Scientist: The target is a DUF2288 domain-containing protein from Pseudomonadota.

Target sequence: MTNDDKKTNDIDALRANINNEAAQINWKELERLFAGGWLIYVSSDKNLLDVAIAFTLDNKAEVSQWLTSGEVTKVSVEQAKQWHEQNTVFWSTVVKPWVLIQPLKDSNEDTEQNKSIH

Starting minibinder: SPSPLERILAEIELARYILLGMKKKDALKNFKKYKKKFYRLVKENGLEESAIEDALKEVEELINAQ

Modelled complex:
């Protein structure tokens, strides 16, 4: 087994483990974690599992870039207010001690093209 | 639920990522601001500054190794 094959197999196993821990959860159930400061927002443009893997493996370059750009960041008060009002649903996964959350893709993406048809 | 110390240590780890994304000179400047914040949090939670000194030293060493 080459080093590249072993690395791929290790990442696949980690991805499977993280995927098994992923869950859908609404904002109401996340409020205590927000109050504790444990929530990390992940942009809808990112793959949640890839972000969780990068944190787990301490991939400094990727994690630093995302935190700097704001694609990954601690949940803000403004986000929390919006999500409280909407009771938004998220994919979530744990990378101790953090809980990473990503809004479900807007199911209205198909209907966003419809908003201009009013 | 994590203790106050565990929470502060986790925040230091996030700050580490942010700082390592900066050039060394900027990272050292911003590290001073982060240290003030973390020592304040330590005091607010009734902890001794020594509780986080090793973690902060490690962050500084990583910045300096850039």
């Amino acid at each position: 087994m080459t080093n590249d094959d072993k690395k791929t197999n290790d990442i696949d196993a980690l991805r499977a483990n993280i995927n098994n821990e992923a869950a859908q959860i609404n904002w109401k159930e996340l409020e205590r974690l927000f109050a504790g400061g444990w929530l990390i927002y992940v942009s809808s443009d990112k793959n949640l599992l890839d972000v969780a893997i990068a944190f787990t493996l301490d991939n400094k370059a990727e994690v630093s870039q995302w935190l700097t750009s704001g694609e990954v960041t601690k949940v803000s008060v403004e986000q929390a207010k919006q999500w409280h009002e909407q009771n938004t649903v998220f994919w979530s996964t744990v990378v101790k001690p953090w809980v990473l959350i990503q809004p479900l893709k807007d199911s209205n993406e198909d209907t966003e093209q419809n908003k201009s048809i009013h | 639920s994590p203790s106050p110390l565990e929470r502060i240590l986790a925040e230091i780890e996030l700050a580490r990522y942010i700082l390592l994304g900066m050039k060394k000179k900027d990272a050292l400047k911003n590290f001073k601001k982060y240290k003030k914040k973390f020592y304040r949090l330590v005091k607010e939670n009734g902890l001794e500054e020594s509780a986080i000194e090793d973690a902060l030293k490690e962050v500084e060493e990583l910045i300096n190794a850039q």

All structures and binding changes here are computed by a model, not measured.

What happens when binder alanine 10, in helix 1, goes to arginine?

Colleague: That is predicted to be very harmful. Ala10 rests against the target's Pro97 and Trp98, and with arginine the model finds no reliable binding arrangement. A long, charged side chain probably cannot fit where a methyl group sits.

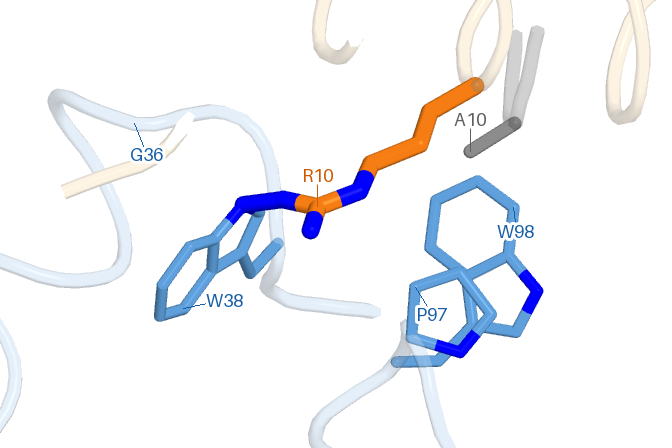
Alanine 10 to arginine near Pro97 and Trp98, with the old side chain gray, the new one orange and target residues blue. Throughout, dashed lines are the polar contacts of just the one model drawn; a bond that most other predictions lack is treated as absent in the text.

Scientist: And arginine 16 to lysine, on the same helix?

Colleague: The calculation favors it, so this candidate becomes the parent. Both residues form a salt bridge with target Asp58 and lie near the like charge of target Lys60. The contacts are unchanged and do not explain the gain.

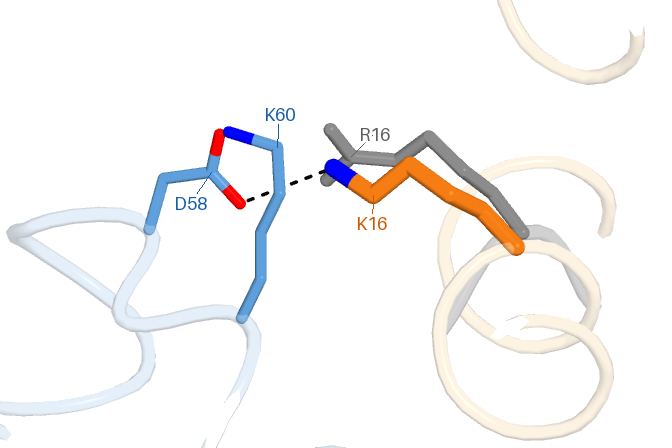
Arginine 16 to lysine, with target Asp58 and Lys60.

Scientist: What about lysine 37 to methionine, in the binder's second helix?

Colleague: It is strongly disfavored. Neither residue makes lasting contact with the target, so the interface offers no explanation. Losing the charge might affect the binder's own fold, but that is a guess.

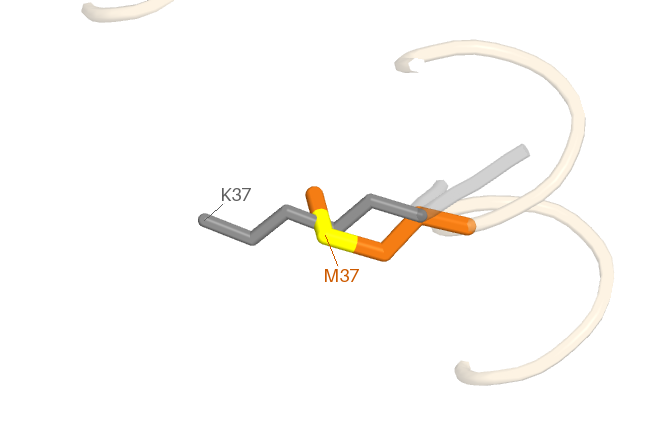
Lysine 37 to methionine, with no target residue close enough to draw.

Scientist: Back in helix 1, how does leucine 14 to isoleucine fare?

Colleague: The prediction is that it does great harm. Leu14 lies against target Lys74 and Trp98, whereas the isoleucine candidate has no dependable pose. Isoleucine is equally hydrophobic but branches next to the backbone, which may suit both the helix and this surface poorly.

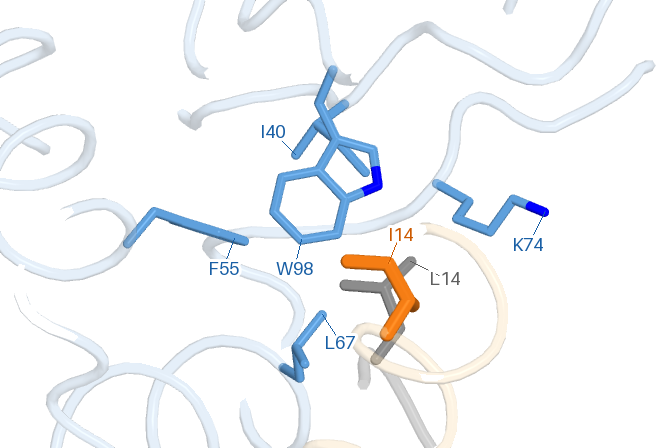
Leucine 14 to isoleucine, with target Ile40, Phe55, Leu67, Lys74 and Trp98.

Scientist: And isoleucine 18 to lysine?

Colleague: It is predicted to be harmless, with no gain, so the parent keeps Ile18. Either side chain touches target Leu67. Lysine's hydrocarbon stem can presumably supply that contact while its charge stays in water.

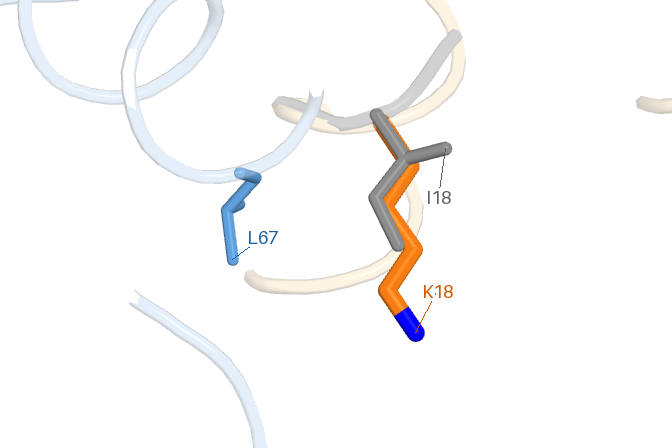
Isoleucine 18 to lysine, beside target Leu67.

Scientist: What does glutamate 11 to asparagine do?

Colleague: The calculation disfavors it heavily. Glu11 makes a salt bridge with target Lys74, and the substitution leaves the model unsure how the binder sits. Asparagine is shorter and neutral, so the lost charge pair is a likely cause.

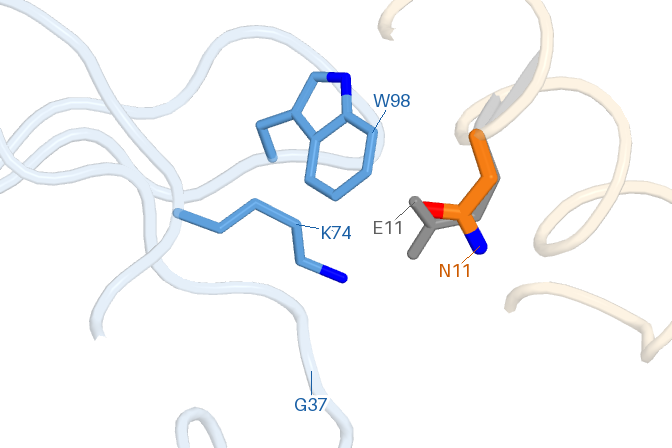
Glutamate 11 to asparagine, overlaid on the parent's pose, with target Gly37, Lys74 and Trp98.

Scientist: Suppose the binder's arginine 7 goes to phenylalanine.

Colleague: That comes out neutral, and Arg7 stays. Both side chains lean on target Trp38, which suggests that an aromatic ring serves about as well there as arginine's long chain and flat tip.

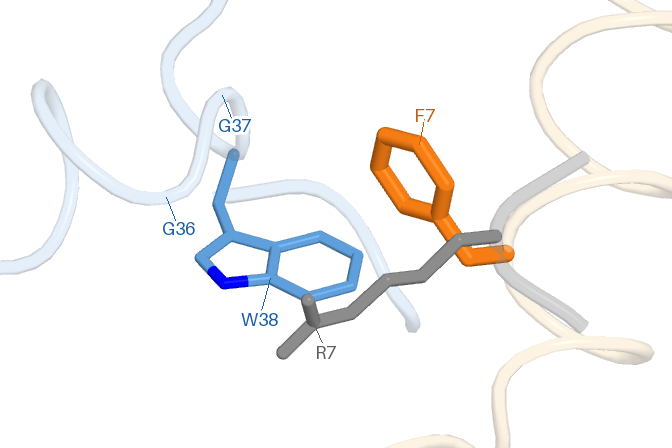
Arginine 7 to phenylalanine, with target Gly36, Gly37 and Trp38.

Scientist: How about glutamate 13 to arginine, also in helix 1?

Colleague: This substitution is predicted to be helpful and is carried forward. Glu13 sits near target Asp58, negative against negative. Arg13 only grazes the target's Lys96, Pro97 and Trp98, so the benefit probably owes more to relieving repulsion than to new packing.

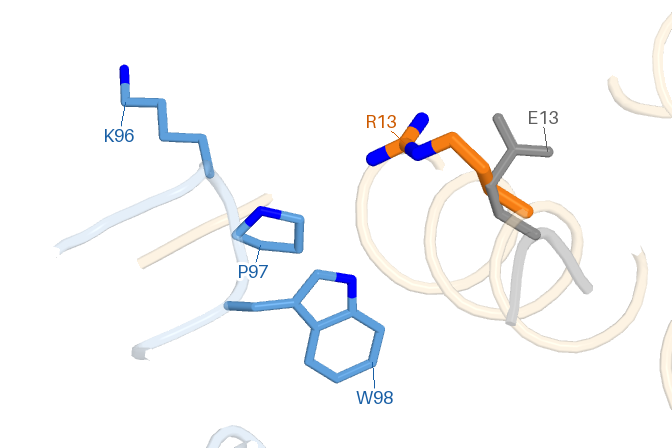
Glutamate 13 to arginine, with target Lys96, Pro97 and Trp98.

Scientist: With Lys16 and Arg13 in the parent, what about tyrosine 17 to arginine?

Colleague: It is strongly disfavored. Tyr17 packs against the target's Phe55, Lys60, Val63 and Leu67 and hydrogen-bonds to Asp58, with a backbone hydrogen bond to Ser64 as well. No convincing complex emerges with arginine, which likely cannot replace a ring that covers nonpolar surface while presenting a hydroxyl.

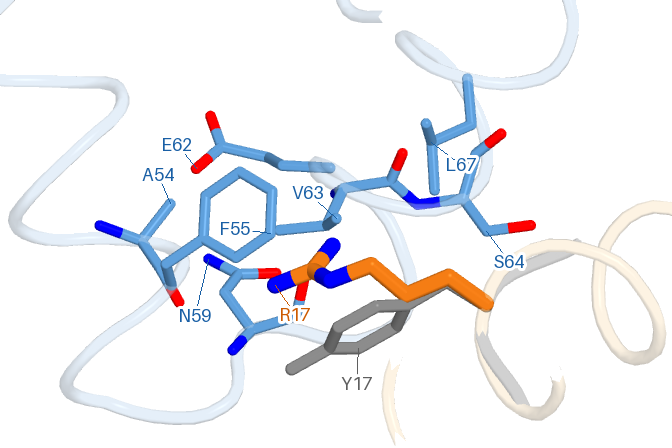
Tyrosine 17 to arginine, overlaid on the parent's pose, with target residues including Phe55, Val63, Ser64 and Leu67.

Scientist: And glutamate 11 to tyrosine?

Colleague: The model predicts serious harm. The salt bridge to target Lys74 disappears and the binder shifts, with Tyr11 touching and hydrogen-bonding to target Glu29. Binder Arg7 also loses its hydrogen bond to the backbone of target Gly36. The new contact apparently cannot make up for these losses.

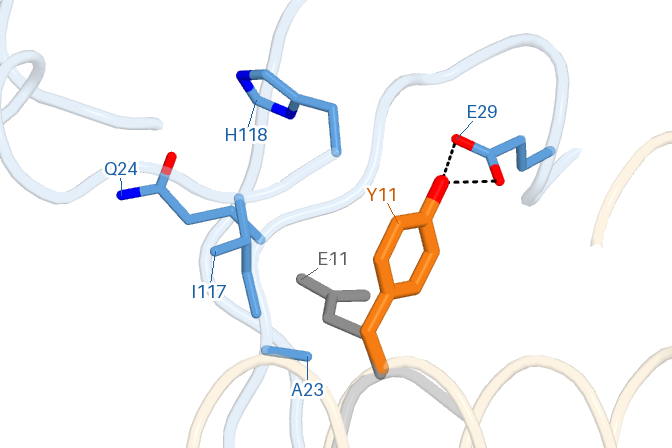
Glutamate 11 to tyrosine, with the parent overlaid on the new pose, near target Ala23, Gln24 and Glu29.

Scientist: What about arginine 7 to lysine?

Colleague: Harmless in the calculation, though no better, so the parent stands. Lysine keeps the hydrogen bond to the target's Gly36 backbone and the packing on Trp38. It also avoids arginine's closeness to positive target Lys74, with no evident benefit.

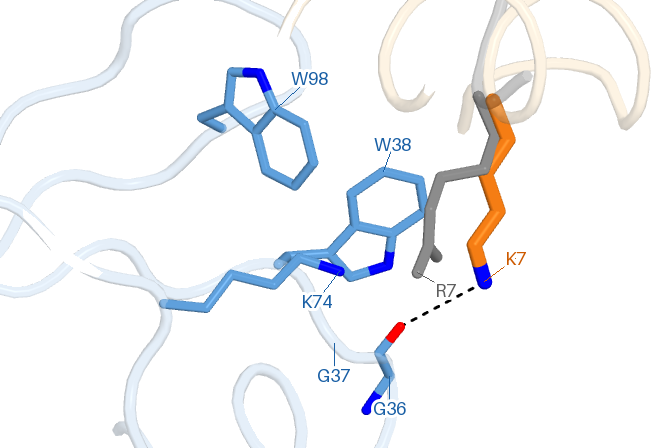
Arginine 7 to lysine, with target Gly36, Trp38 and Lys74.

Scientist: How does glutamate 11 to methionine come out?

Colleague: It is disfavored by a wide margin. The binder adopts a different pose, in which Met11 just brushes target Ala23 and Gln24. Asparagine, tyrosine and methionine differ in shape, but none can form the salt bridge with Lys74, suggesting that this charge pair helps position the helix.

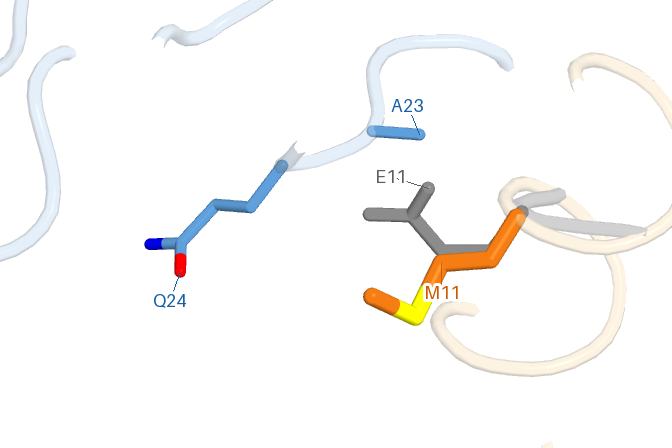
Glutamate 11 to methionine, with the parent overlaid on the new pose, near target Ala23 and Gln24.

Scientist: And alanine 10 to leucine?

Colleague: That is predicted to be very harmful. Alanine's fit against target Pro97 and Trp98 gives way to an uncertain pose. Since nonpolar leucine fares as poorly as charged arginine, size looks like the problem.

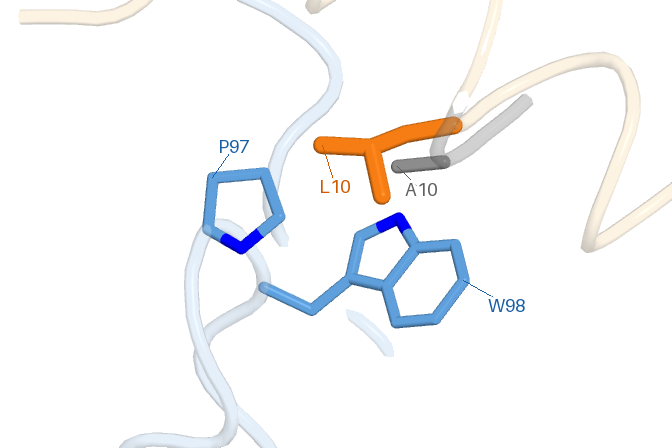
Alanine 10 to leucine, with target Pro97 and Trp98.

Scientist: In the binder's opening loop, what does proline 2 to phenylalanine do?

Colleague: The calculation is indifferent, and Pro2 remains. Proline touches target Trp38 and Pro97, while phenylalanine touches Lys96 and Pro97. It seems an even trade of contacts.

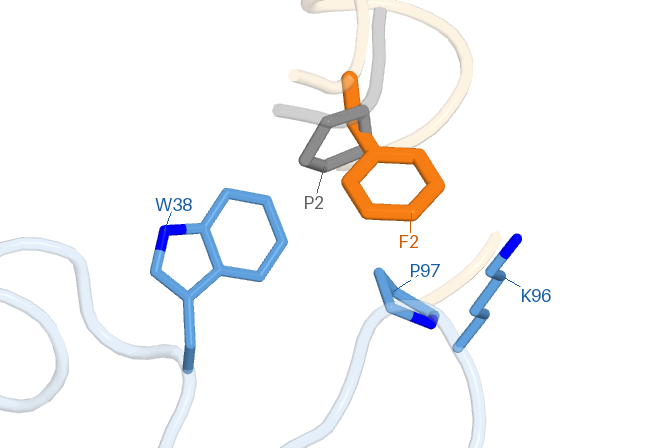
Proline 2 to phenylalanine, with target Trp38, Lys96 and Pro97.

Scientist: What about glutamate 49 to aspartate, in helix 3?

Colleague: It is predicted to be harmless but brings no advantage, so it is not kept. Neither residue engages the target consistently, and the charge is the same.

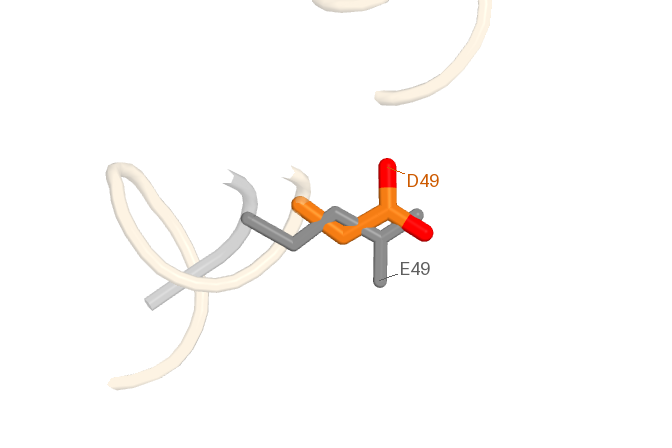
Glutamate 49 to aspartate, with no target residue close enough to draw.

Scientist: And tyrosine 17 to asparagine?

Colleague: The calculation strongly disfavors it and yields no trustworthy pose. Asparagine can form hydrogen bonds, but is probably too short to reach target Asp58 as tyrosine does. Like arginine, it lacks a ring to lay against the target's Phe55, Lys60, Val63 and Leu67.

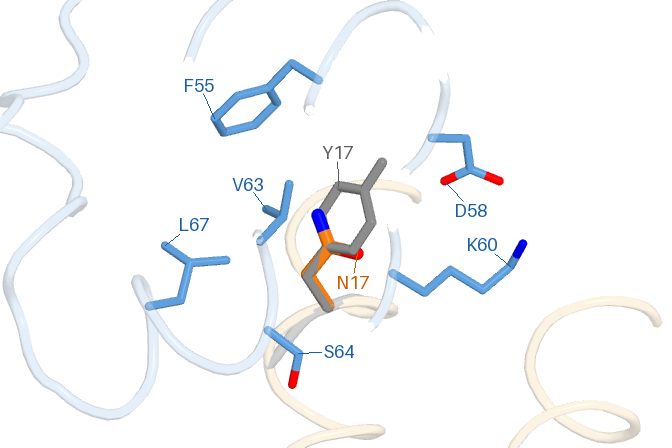
Tyrosine 17 to asparagine, overlaid on the parent's pose, with target Phe55, Asp58, Lys60, Val63, Ser64 and Leu67.

Scientist: Further along helix 1, how about glycine 21 to alanine?

Colleague: Considerable harm is predicted. The backbone of Gly21 hydrogen-bonds to target Ser64, whereas Ala21 packs against that serine without the bond. Even a methyl group may prevent the close approach that glycine allows.

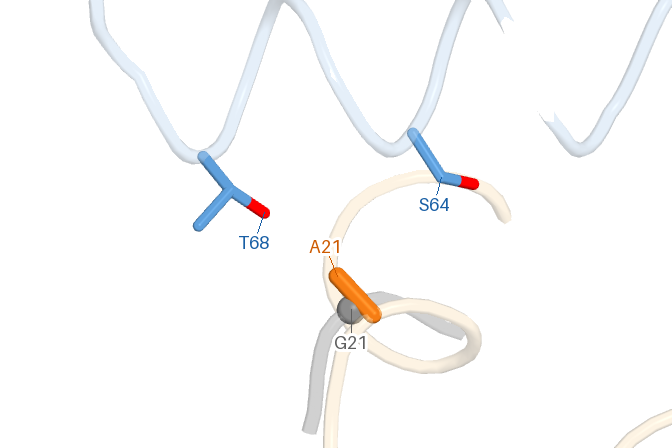
Glycine 21 to alanine, with target Ser64 and Thr68.

Scientist: What happens with leucine 14 to tryptophan?

Colleague: It is favored by the calculation and becomes the parent. Leu14 now contacts the target's Ile40, Phe55, Lys74 and Trp98. Tryptophan keeps these and reaches Leu67 and Thr73 too, so its broad ring plausibly fills the site better.

Its neighbors adjust as well. Binder Arg13 gains a hydrogen bond to the target's Phe55 backbone and settles against Trp98. Binder Lys16 is no longer near the like charge of Lys60, while Tyr17 gives up its contact with Leu67. The gain may reflect this whole rearrangement.

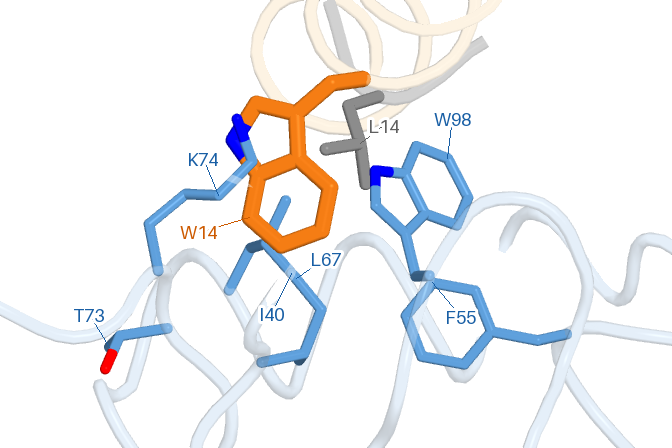
Leucine 14 to tryptophan, with target Ile40, Phe55, Leu67, Thr73, Lys74 and Trp98.

Scientist: Which design is best overall?

Colleague: That candidate, which combines arginine 16 to lysine, glutamate 13 to arginine and leucine 14 to tryptophan. The calculation strongly favors it over the starting design and is confident in its interface.

Final sequence: SPSPLERILAEIRWAKYILLGMKKKDALKNFKKYKKKFYRLVKENGLEESAIEDALKEVEELINAQ

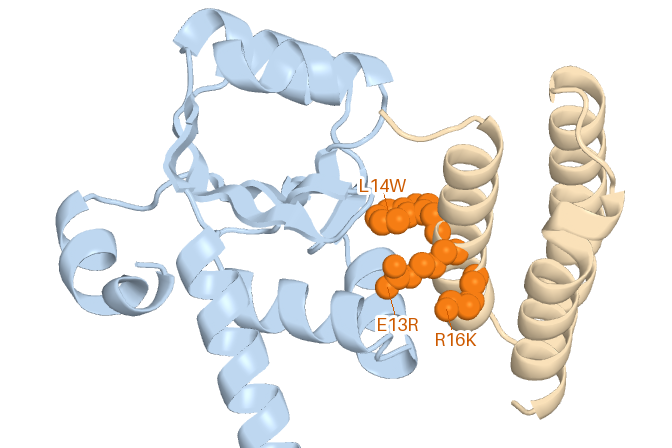
The final complex, with the target pale blue, the binder pale orange and side chains that differ from the start as orange spheres.

Scientist: So what does this target want from a binder?

Colleague: The predictions favor an interface carried mainly by helix 1, with two aromatic residues at its center. Binder position 14 does best with tryptophan, spread over the target surface around Ile40, Phe55, Leu67 and Trp98. Position 17 calls for tyrosine, packing against Phe55, Lys60 and Val63 while hydrogen-bonding to Asp58. Where the proteins come close, small residues are preferred: alanine at 10 against Pro97 and Trp98, and glycine at 21 beside Ser64.

The favored charges are glutamate at 11 for target Lys74, lysine at 16 for target Asp58, and arginine at 13, which reaches the Phe55 backbone and Trp98 in the final design. Binder positions 2, 7, 18 and 49 tolerate the substitutions tried without gaining from them.

The calculation argues against added bulk at 10 or 21, isoleucine at 14, losing the acid at 11 or the ring at 17, and a negative charge at 13. It also disfavors methionine in place of binder Lys37, so even a residue away from the interface may not be free to change.